# Side-chain substitutions in an antibody Fv against a helix-turn-helix protein

The target was a helix-turn-helix protein from Betaproteobacteria, possibly one domain of a longer chain.

Target sequence: MLKKNIAVTVIPEAKQALEALGERLRASRIGQNLTIAQMAEKMLCAINTYRDLEAGKPTASLGNFANALWLLGQLETLKEVAPVSATLAAGRRAKRVRSGNITLSSTDLDF

Starting Fv: VH: EVQLQESGPSLVKPSQTLSLTCSVTGDSITNWIWSWIRKFPGNKLEYMGYIDDEARTYYHPSLKSRISITRDTSKNQYYLQLNSVTTEDTATYYCARLSDGYWGQGTSVTVSS VL: DIVLTQSPATLSVTPGDSVSLSCRASQSVNFLLHWYQQKSHESPRLLIKYAKILQSGIPSRFSGSGSGTDFTLSINSVETEDFGMYFCQQNYNLPYTFGGGTKLEIK

Here is the predicted structure of the unmutated complex.
């Protein structure tokens, strides 16, 4: 119960990014005319659990953040975080496609 | 473990005010939304309203002229007041932290002369 | 208000039967539909949230399905302890609403 003294150590740039992310979540909620209380009810969680997401707290649950995005219709934006390099994926596919007479199967792209 | 318990009168005369108390143990009432729900004869459930951690309230539109939900954080209690009751307000009244499914045992209230 | 219509009103079964209880919403509630059990003289018990997520401590014979307007609670191999009332509840829009309930009784 002394957790706040051992709260996650976050470099300043990451802390700033998390706070900005929380502010975007807040903007999305407000844009849909939802109060914090209504969001917590939809999320089936305590009110402060949701507030911590909007504050960008480093200790906030990733799962709760994903649920909040889902409720706000923005879960697809999470897919754009940490993108796979287009060059790496294209390199494997492009070599096979460029030969013209391609025998690719869907499983050829699993490695 | 979170527990909720309703208390108040079991009989109220028409035109009077129904007042109920929800006593909460095992958690503070300042971090959650706290609801009142009633079940009529015949098992119809009606969501009556809530109070949040900043004492803001929501009331069902059909009740908004007669209902008041308040709290006392020092006693860890929240309250229902329903004015000008009629026999149609006869029901079992529940307090609930609906978000995660904690309900009181319910208190039966009859409105009769 | 979003009306939740449950059917059947009463379901009589023999232990070991598998059953399905229906809840239909008057408009889409997405996945914000939850299932409760209430036995005589007990508090309501949350079984399933978000249409299909089984709550901790609830037997795996219970499951939920559906989205939008049509939802189903399924009990695989009913046990005698399962009899009681079952109701659905939506928290998609205020006022939150409940279904009229299905009474599950042992034949």
């Amino acid at each position: 119960m002394l957790k706040k003294n051992i709260a996650v150590t976050v470099i300043p740039e990451a802390k700033q990014a998390l706070e900005a992310l929380g502010e975007r979540l807040r903007a999305s909620r407000i844009g849909q005319n939802l109060t914090i209380a209504q969001m917590a009810e939809k999320m089936l969680c305590a009110i402060n659990t949701y507030r911590d997401l909007e504050a960008g707290k480093p200790t906030a649950s990733l799962g709760n953040f994903a649920n909040a995005l889902w409720l706000l219709g923005q879960l697809e934006t999470l897919k754009e975080v940490a993108p796979v390099s287009a060059t790496l994926a294209a390199g494997r596919r492009a070599k096979r496609v460029r030969s013209g007479n391609i025998t690719l199967s869907s499983t050829d792209l699993d490695f | 473990e979170v527990q909720l318990q309703e208390s108040g009168p079991s009989l109220v005369k028409p035109s009077q005010t129904l007042s109920l108390t929800c006593s909460v143990t095992g958690d503070s009432i300042t971090n959650w939304i706290w609801s009142w729900i009633r079940k009529f004869p015949g098992n119809k459930l009606e969501y009556m309203g809530y109070i949040d951690d900043e004492a803001r309230t929501y009331y069902h539109p059909s009740l908004k002229s007669r209902i008041s939900i308040t709290r006392d954080t020092s006693k860890n209690q929240y309250y229902l007041q329903l004015n000008s009751v009629t026999t149609e307000d006869t029901a079992t009244y529940y307090c609930a932290r609906l978000s995660d499914g904690y309900w009181g045992q319910g208190t039966s209230v009859t409105v009769s002369s | 208000d979003i009306v939740l219509t449950q059917s059947p009103a009463t379901l009589s079964v023999t232990p070991g039967d598998s059953v399905s209880l229906s809840c239909r919403a008057s408009q889409s509630v997405n996945f914000l539909l939850h299932w409760y059990q209430q036995k005589s003289h007990e508090s309501p018990r949350l079984l399933i949230k978000y249409a299909k997520i089984l709550q901790s401590g609830i037997p795996s014979r219970f499951s939920g399905s559906g989205s939008g307007t049509d939802f189903t609670l399924s009990i695989n191999s009913v046990e005698t302890e399962d009899f009681g009332m079952y109701f659905c509840q939506q928290n998609y829009n205020l006022p939150y609403t409940f279904g009229g309930g299905t009474k599950l009784e042992i034949k």

The site ran from helical Ala37, Gln38, Glu41, Lys42 and Met43, through the Leu44–Ala46 loop, to helical Ile47, Asn48 and Arg51, and also included Trp70 and Leu71. Binder residues are labelled HC (heavy chain) or LC (light chain) and numbered sequentially along each chain; unlabelled residues belong to the target.

All structures were modeled, so every binding effect is a prediction, not a measurement. Each candidate was built from and compared with the working design, the best obtained so far.

## Candidate 1

With HC Trp32 to Tyr and HC Ser99 to Ala, the binder was predicted to grip the target about as well as before. The smaller ring kept Ala46 but lost Cys45, while alanine retained Leu44 and gave up serine's hydrogen bond to Glu41. HC Asp52 gained packing against Ala37, but HC Ile33 lost Ile47 and LC His34 lost Leu44. Neither substitution was kept.

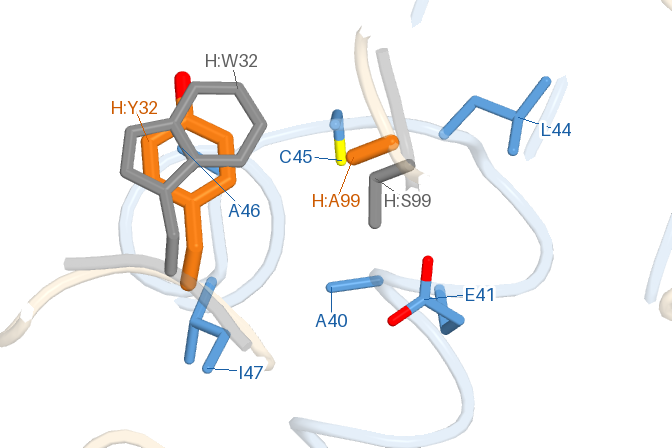
HC Trp32 to Tyr and HC Ser99 to Ala near Glu41 and Leu44–Ile47, with old side chains gray, new ones orange and target residues blue. Only one of the repeated predictions is pictured each time, with dashes for its possible hydrogen bonds; some don't hold up in repeat predictions, and the text doesn't count them.

## Candidate 2

The mutant carrying HC Ile33 to Thr and LC Tyr50 to Arg looked like a step backward in predicted binding and was discarded. The isoleucine had packed against Ala37, Glu41 and Ile47. The tyrosine had hydrogen-bonded to the Lys42 and Met43 backbone while touching Leu44 and Trp70. No reliable pose emerged, but either substitution could have weakened nonpolar packing.

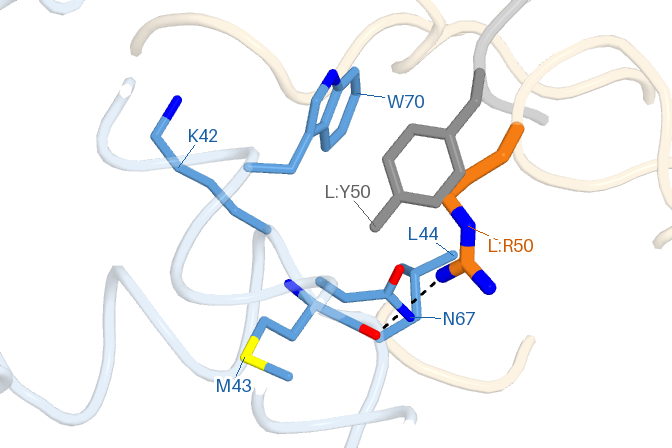
LC Tyr50 to Arg near Lys42, Met43, Leu44 and Trp70.

## Candidate 3

Binding was evaluated for LC Leu94 to Asn with LC Tyr96 to Phe, which were predicted to hurt it severely. These CDR-L3 residues had rested against Gln38 and Glu41, respectively. The rejected pair made one position polar and removed a hydroxyl from the other; without a dependable model, their effects could not be separated.

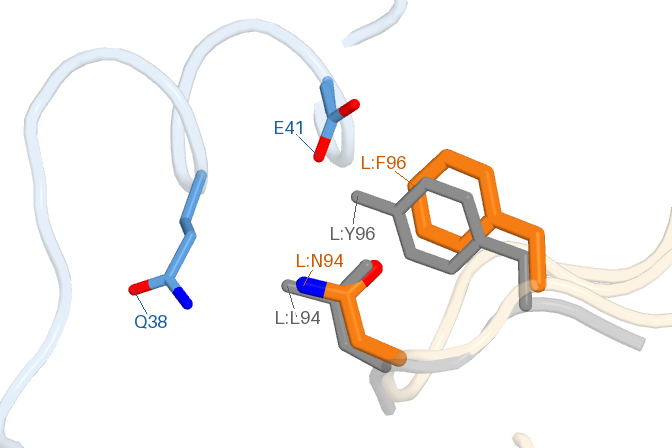
LC Leu94 to Asn and LC Tyr96 to Phe beside Gln38 and Glu41.

## Candidate 4

With HC Ser99 to Asn, the predicted grip was far weaker, and serine stayed. The complex could not be modeled with confidence. The bulkier amide probably fitted poorly where this CDR-H3 serine had met Glu41 and Leu44.

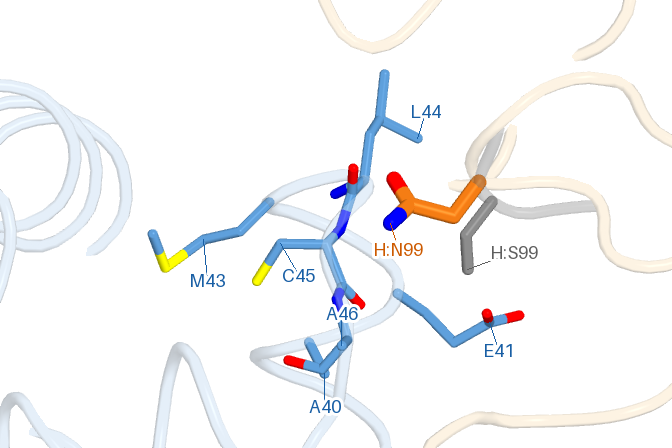
HC Ser99 to Asn, laid onto the earlier design's pose, near Glu41 and Leu44.

## Candidate 5

The HC Trp32 to Leu mutant looked like a large predicted setback and was dropped. Tryptophan had lain against Cys45 and Ala46, and leucine gave no trustworthy pose. Since tyrosine had been tolerated in candidate 1, a flat aromatic face seemed to matter more here than hydrophobicity alone.

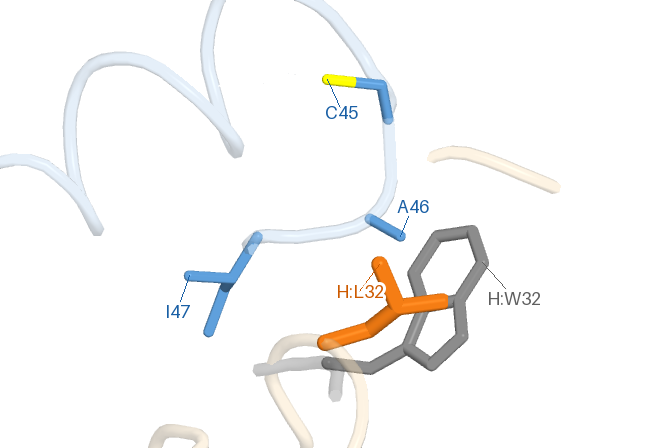
HC Trp32 to Leu, laid onto the earlier design's pose, beside Cys45 and Ala46.

## Candidate 6

HC Tyr50 to Leu and LC Leu32 to Arg were evaluated together and predicted to hurt binding badly. The tyrosine had only grazed Ala37 and Gln38, whereas the leucine had packed against Lys42 and Leu71. A positive charge beside Lys42 was a plausible liability, although the pose was uncertain and neither change was isolated. Both were rejected.

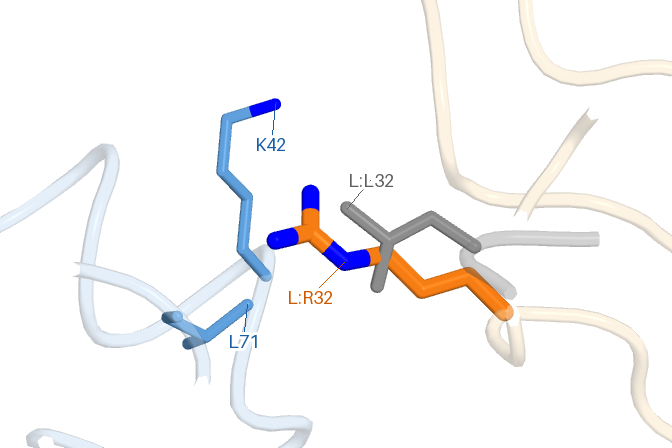
LC Leu32 to Arg beside Lys42 and Leu71.

## Candidate 7

With HC Ser99 to Thr, the binder was expected to hold the target about equally well. Threonine preserved the Glu41 hydrogen bond and Leu44 contact, and added packing against Glu41. The extra methyl group apparently fitted without benefit and was not adopted.

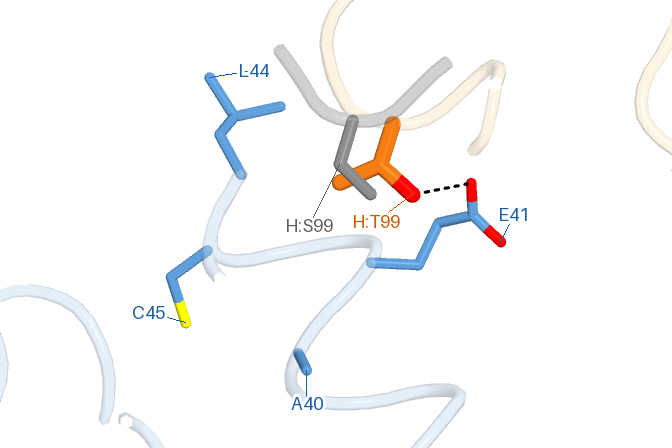
HC Ser99 to Thr near Glu41 and Leu44.

## Candidate 8

The HC Arg56 to Leu mutant made no appreciable difference to predicted binding. Neither side chain touched the target consistently from this CDR-H2 position, which probably explained the indifference. Arginine remained.

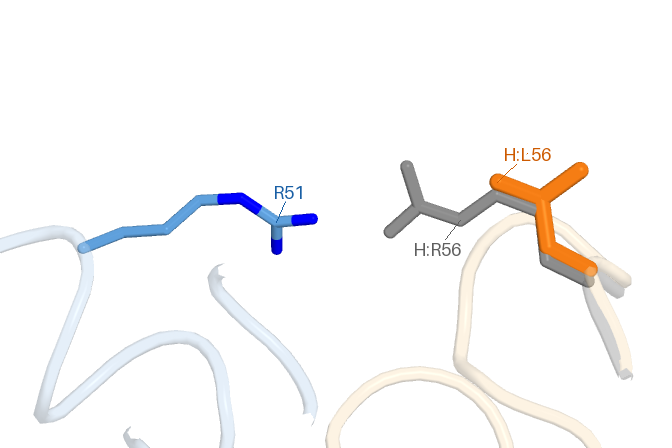
HC Arg56 to Leu, shown with Arg51.

## Candidate 9

Binding was evaluated for LC Leu32 to Gln with LC His34 to Ile, which were predicted to weaken it sharply. The original residues had packed against Lys42 and Leu71, and against Leu44, respectively. No convincing pose was found and the pair was discarded. A polar amide may have suited Leu71 poorly, though branched isoleucine could also have disturbed the fit.

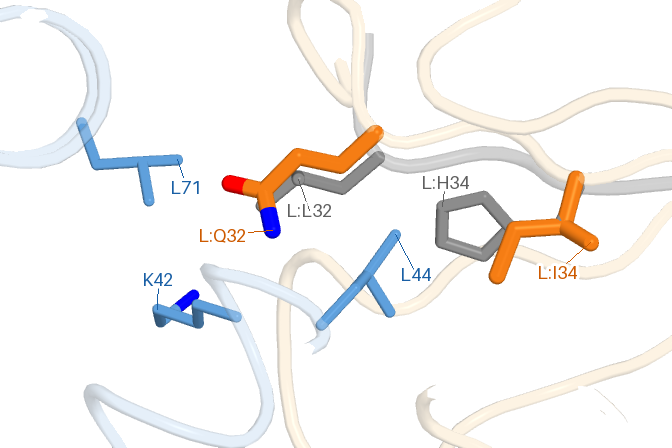
LC Leu32 to Gln and LC His34 to Ile near Lys42, Leu44 and Leu71.

## Candidate 10

With HC Arg56 to Thr and HC Ser99 to Gly, the predicted grip was weaker, and neither was retained. HC position 56 still made no lasting contact. Glycine lost the Glu41 hydrogen bond and only brushed Glu41 and Leu44. It was the likelier cause, since alanine and threonine had both preserved packing against Leu44.

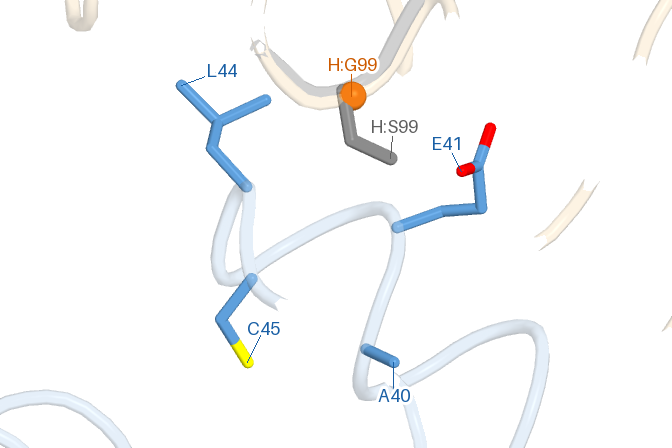
HC Ser99 to Gly near Glu41 and Leu44.

## Candidate 11

The LC Leu32 to Val mutant looked like a major step backward in predicted binding and was set aside. Its pose was unresolved, but the shorter, beta-branched side chain probably could not span Lys42 and Leu71. With the arginine and glutamine results, this suggested a need for both leucine's reach and its nonpolar character.

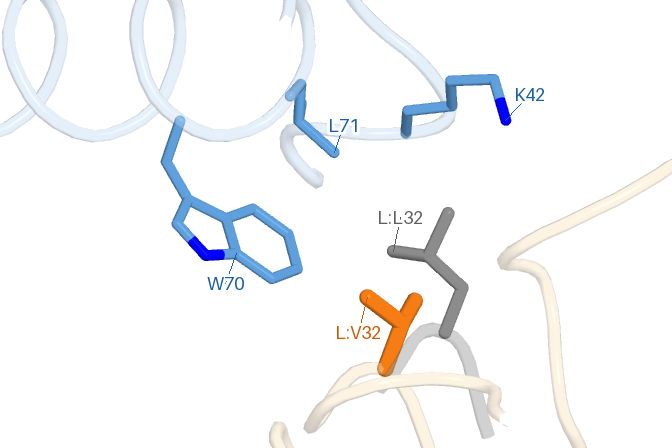
LC Leu32 to Val near Lys42, Trp70 and Leu71.

## Candidate 12

Binding was evaluated for HC Asn31 to Phe, which was predicted to hurt it. Asparagine had made a backbone-to-backbone hydrogen bond with Ile47 and bonded to both the backbone and side chain of Asn48. Phenylalanine gave no reliable pose and was rejected; a rigid, nonpolar ring may have suited this polar spot poorly.

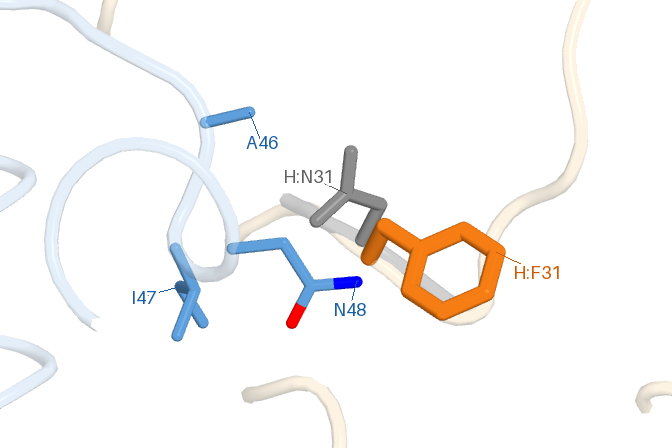
HC Asn31 to Phe beside Ile47 and Asn48.

## Candidate 13

With HC Asn31 to Arg, HC Ser99 to Ala and LC Asn30 to Arg, the binder was predicted to grip the target better, and it became the working design. HC Arg31 kept the Ile47 backbone bond but lost Asn48. HC Ala99 retained Leu44 without serine's bond to Glu41, and HC Tyr50 gained packing against Ala37.

LC Arg30 hydrogen-bonded to the backbone of Trp70 and Leu71, where asparagine had made no stable contact. Arginine's long reach to backbone carbonyls plausibly drove the gain, although no candidate tested it alone.

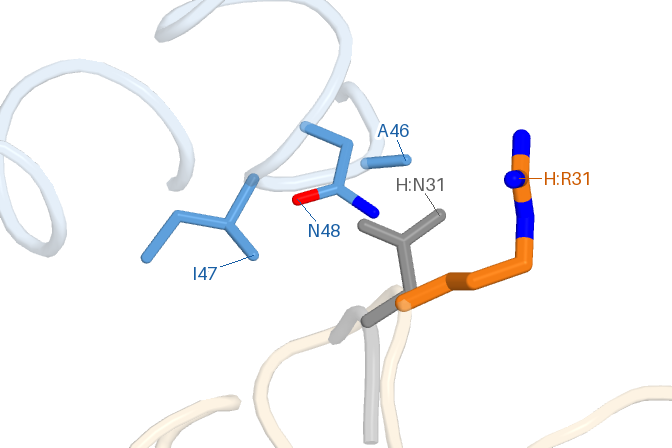
HC Asn31 to Arg beside Ala46, Ile47 and Asn48.

## Candidate 14

The mutant combining HC Arg31 to Asp and HC Trp32 to Tyr looked far worse in predicted binding and was not kept. The Ile47 backbone bond and the packing on Cys45 and Ala46 could not be assessed in the uncertain model. Tyrosine had been tolerated earlier, so suspicion fell on aspartate, whose negative charge lay on a loop already near acidic HC Asp53 and HC Glu54.

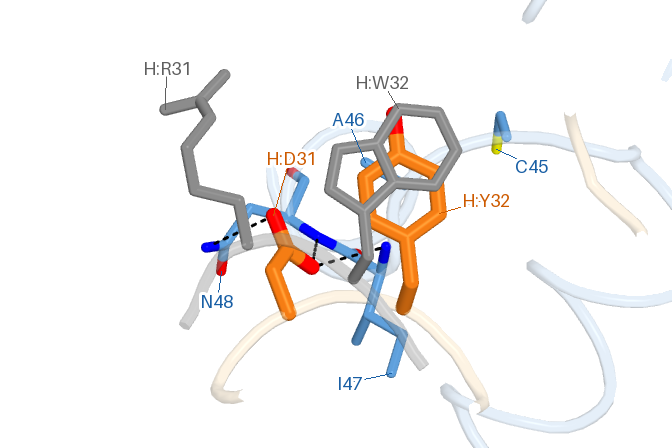
HC Arg31 to Asp and HC Trp32 to Tyr along Cys45–Asn48.

## Candidate 15

Binding was evaluated for HC Ile33 to Leu with LC Tyr92 to Glu, which were predicted to help it, and both were carried forward. Leucine kept Ala37 and Glu41 but lost Ile47. Glutamate preserved the backbone hydrogen bond to Lys42 and added a salt bridge with it, a plausible but unisolated source of the gain.

Elsewhere, HC Tyr50 traded Ala37 packing for a hydrogen bond to Gln38, HC Asp52 met Ala37, and HC Arg56 no longer lay near like-charged Arg51. Less favorably, LC Arg30 approached Lys42 and lost its Trp70 bond.

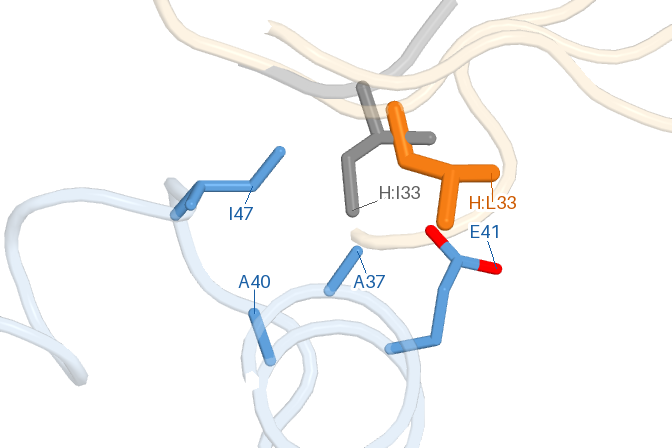
HC Ile33 to Leu near Ala37, Glu41 and Ile47.

## Candidate 16

With LC Phe31 to Leu, the predicted grip improved, and this became the working design. Leucine packed against Trp70 as phenylalanine had. In addition, LC Arg30 regained its bond to the Trp70 backbone and LC Leu32 came to pack against Trp70. The smaller side chain probably let CDR-L1 settle more closely around the tryptophan.

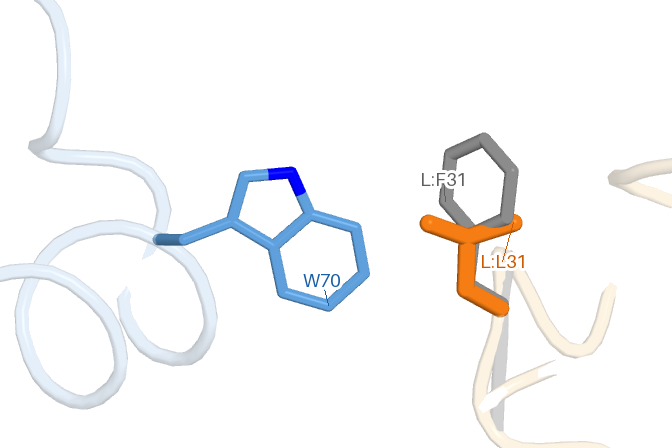
LC Phe31 to Leu beside Trp70, with the old binder laid onto the new pose.

## Candidate 17

The mutant with HC Trp32 to Tyr, HC Ala55 to Gly and LC Tyr96 to Val looked essentially unchanged in predicted binding and was not adopted. The new tyrosine covered both Cys45 and Ala46, while HC position 55 stayed out of regular contact. Valine lost the packing against Glu41, and the salt bridge from LC Glu92 to Lys42 disappeared. The contacts did not explain why these losses were tolerated.

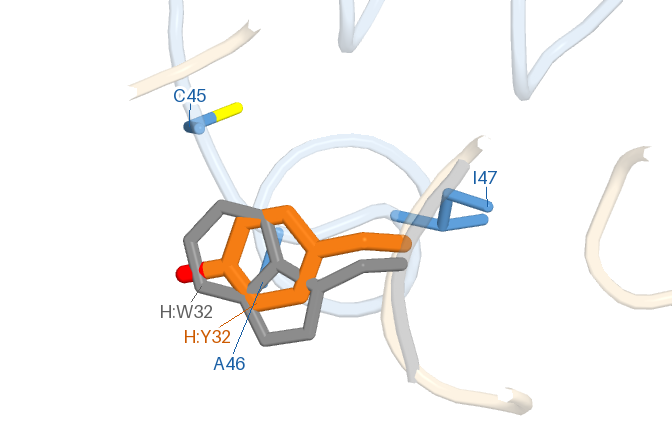
HC Trp32 to Tyr beside Cys45, Ala46 and Ile47.

## The resulting design and the target's preferences

Candidate 16 was the best overall, with a confidently modeled interface and far better predicted binding than the start. It carried HC Asn31 to Arg, HC Ile33 to Leu, HC Ser99 to Ala, LC Asn30 to Arg, LC Phe31 to Leu and LC Tyr92 to Glu.

Final Fv: VH: EVQLQESGPSLVKPSQTLSLTCSVTGDSITRWLWSWIRKFPGNKLEYMGYIDDEARTYYHPSLKSRISITRDTSKNQYYLQLNSVTTEDTATYYCARLADGYWGQGTSVTVSS VL: DIVLTQSPATLSVTPGDSVSLSCRASQSVRLLLHWYQQKSHESPRLLIKYAKILQSGIPSRFSGSGSGTDFTLSINSVETEDFGMYFCQQNENLPYTFGGGTKLEIK

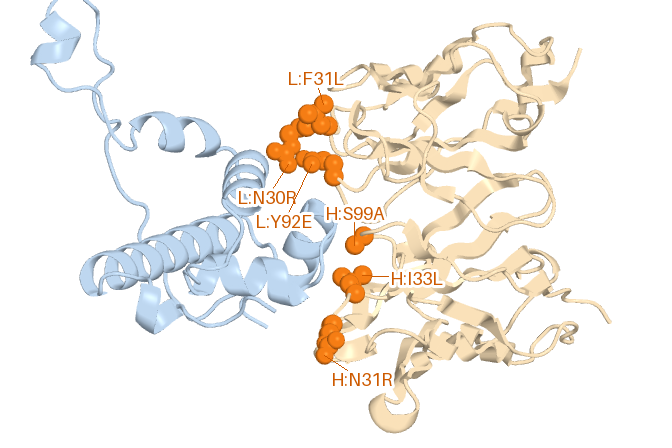
The final complex, with the target pale blue, the binder pale orange and side chains differing from the start as orange spheres.

Around Trp70 and Leu71, the predictions favored leucines at LC positions 31 and 32, with LC Arg30 reaching the target backbone. Along the Leu44–Ala46 loop, they favored an aromatic ring at HC position 32, a small side chain at HC position 99 (Ala, Ser or Thr), and retention of LC Tyr50 and LC His34. A nonpolar residue at HC position 33 suited Ala37 and Glu41. Acidic side chains matched the target's positive charges: LC Glu92 met Lys42, and the never-varied HC Asp53 and HC Glu54 met Arg51.

The predictions argued against valine at LC position 32, leucine at HC position 32, asparagine at HC position 99 and phenylalanine at HC position 31. On the weaker evidence of combined substitutions, they also disfavored polar or charged residues at LC position 32, glycine at HC position 99, aspartate at HC position 31, and LC Asn94 paired with LC Phe96.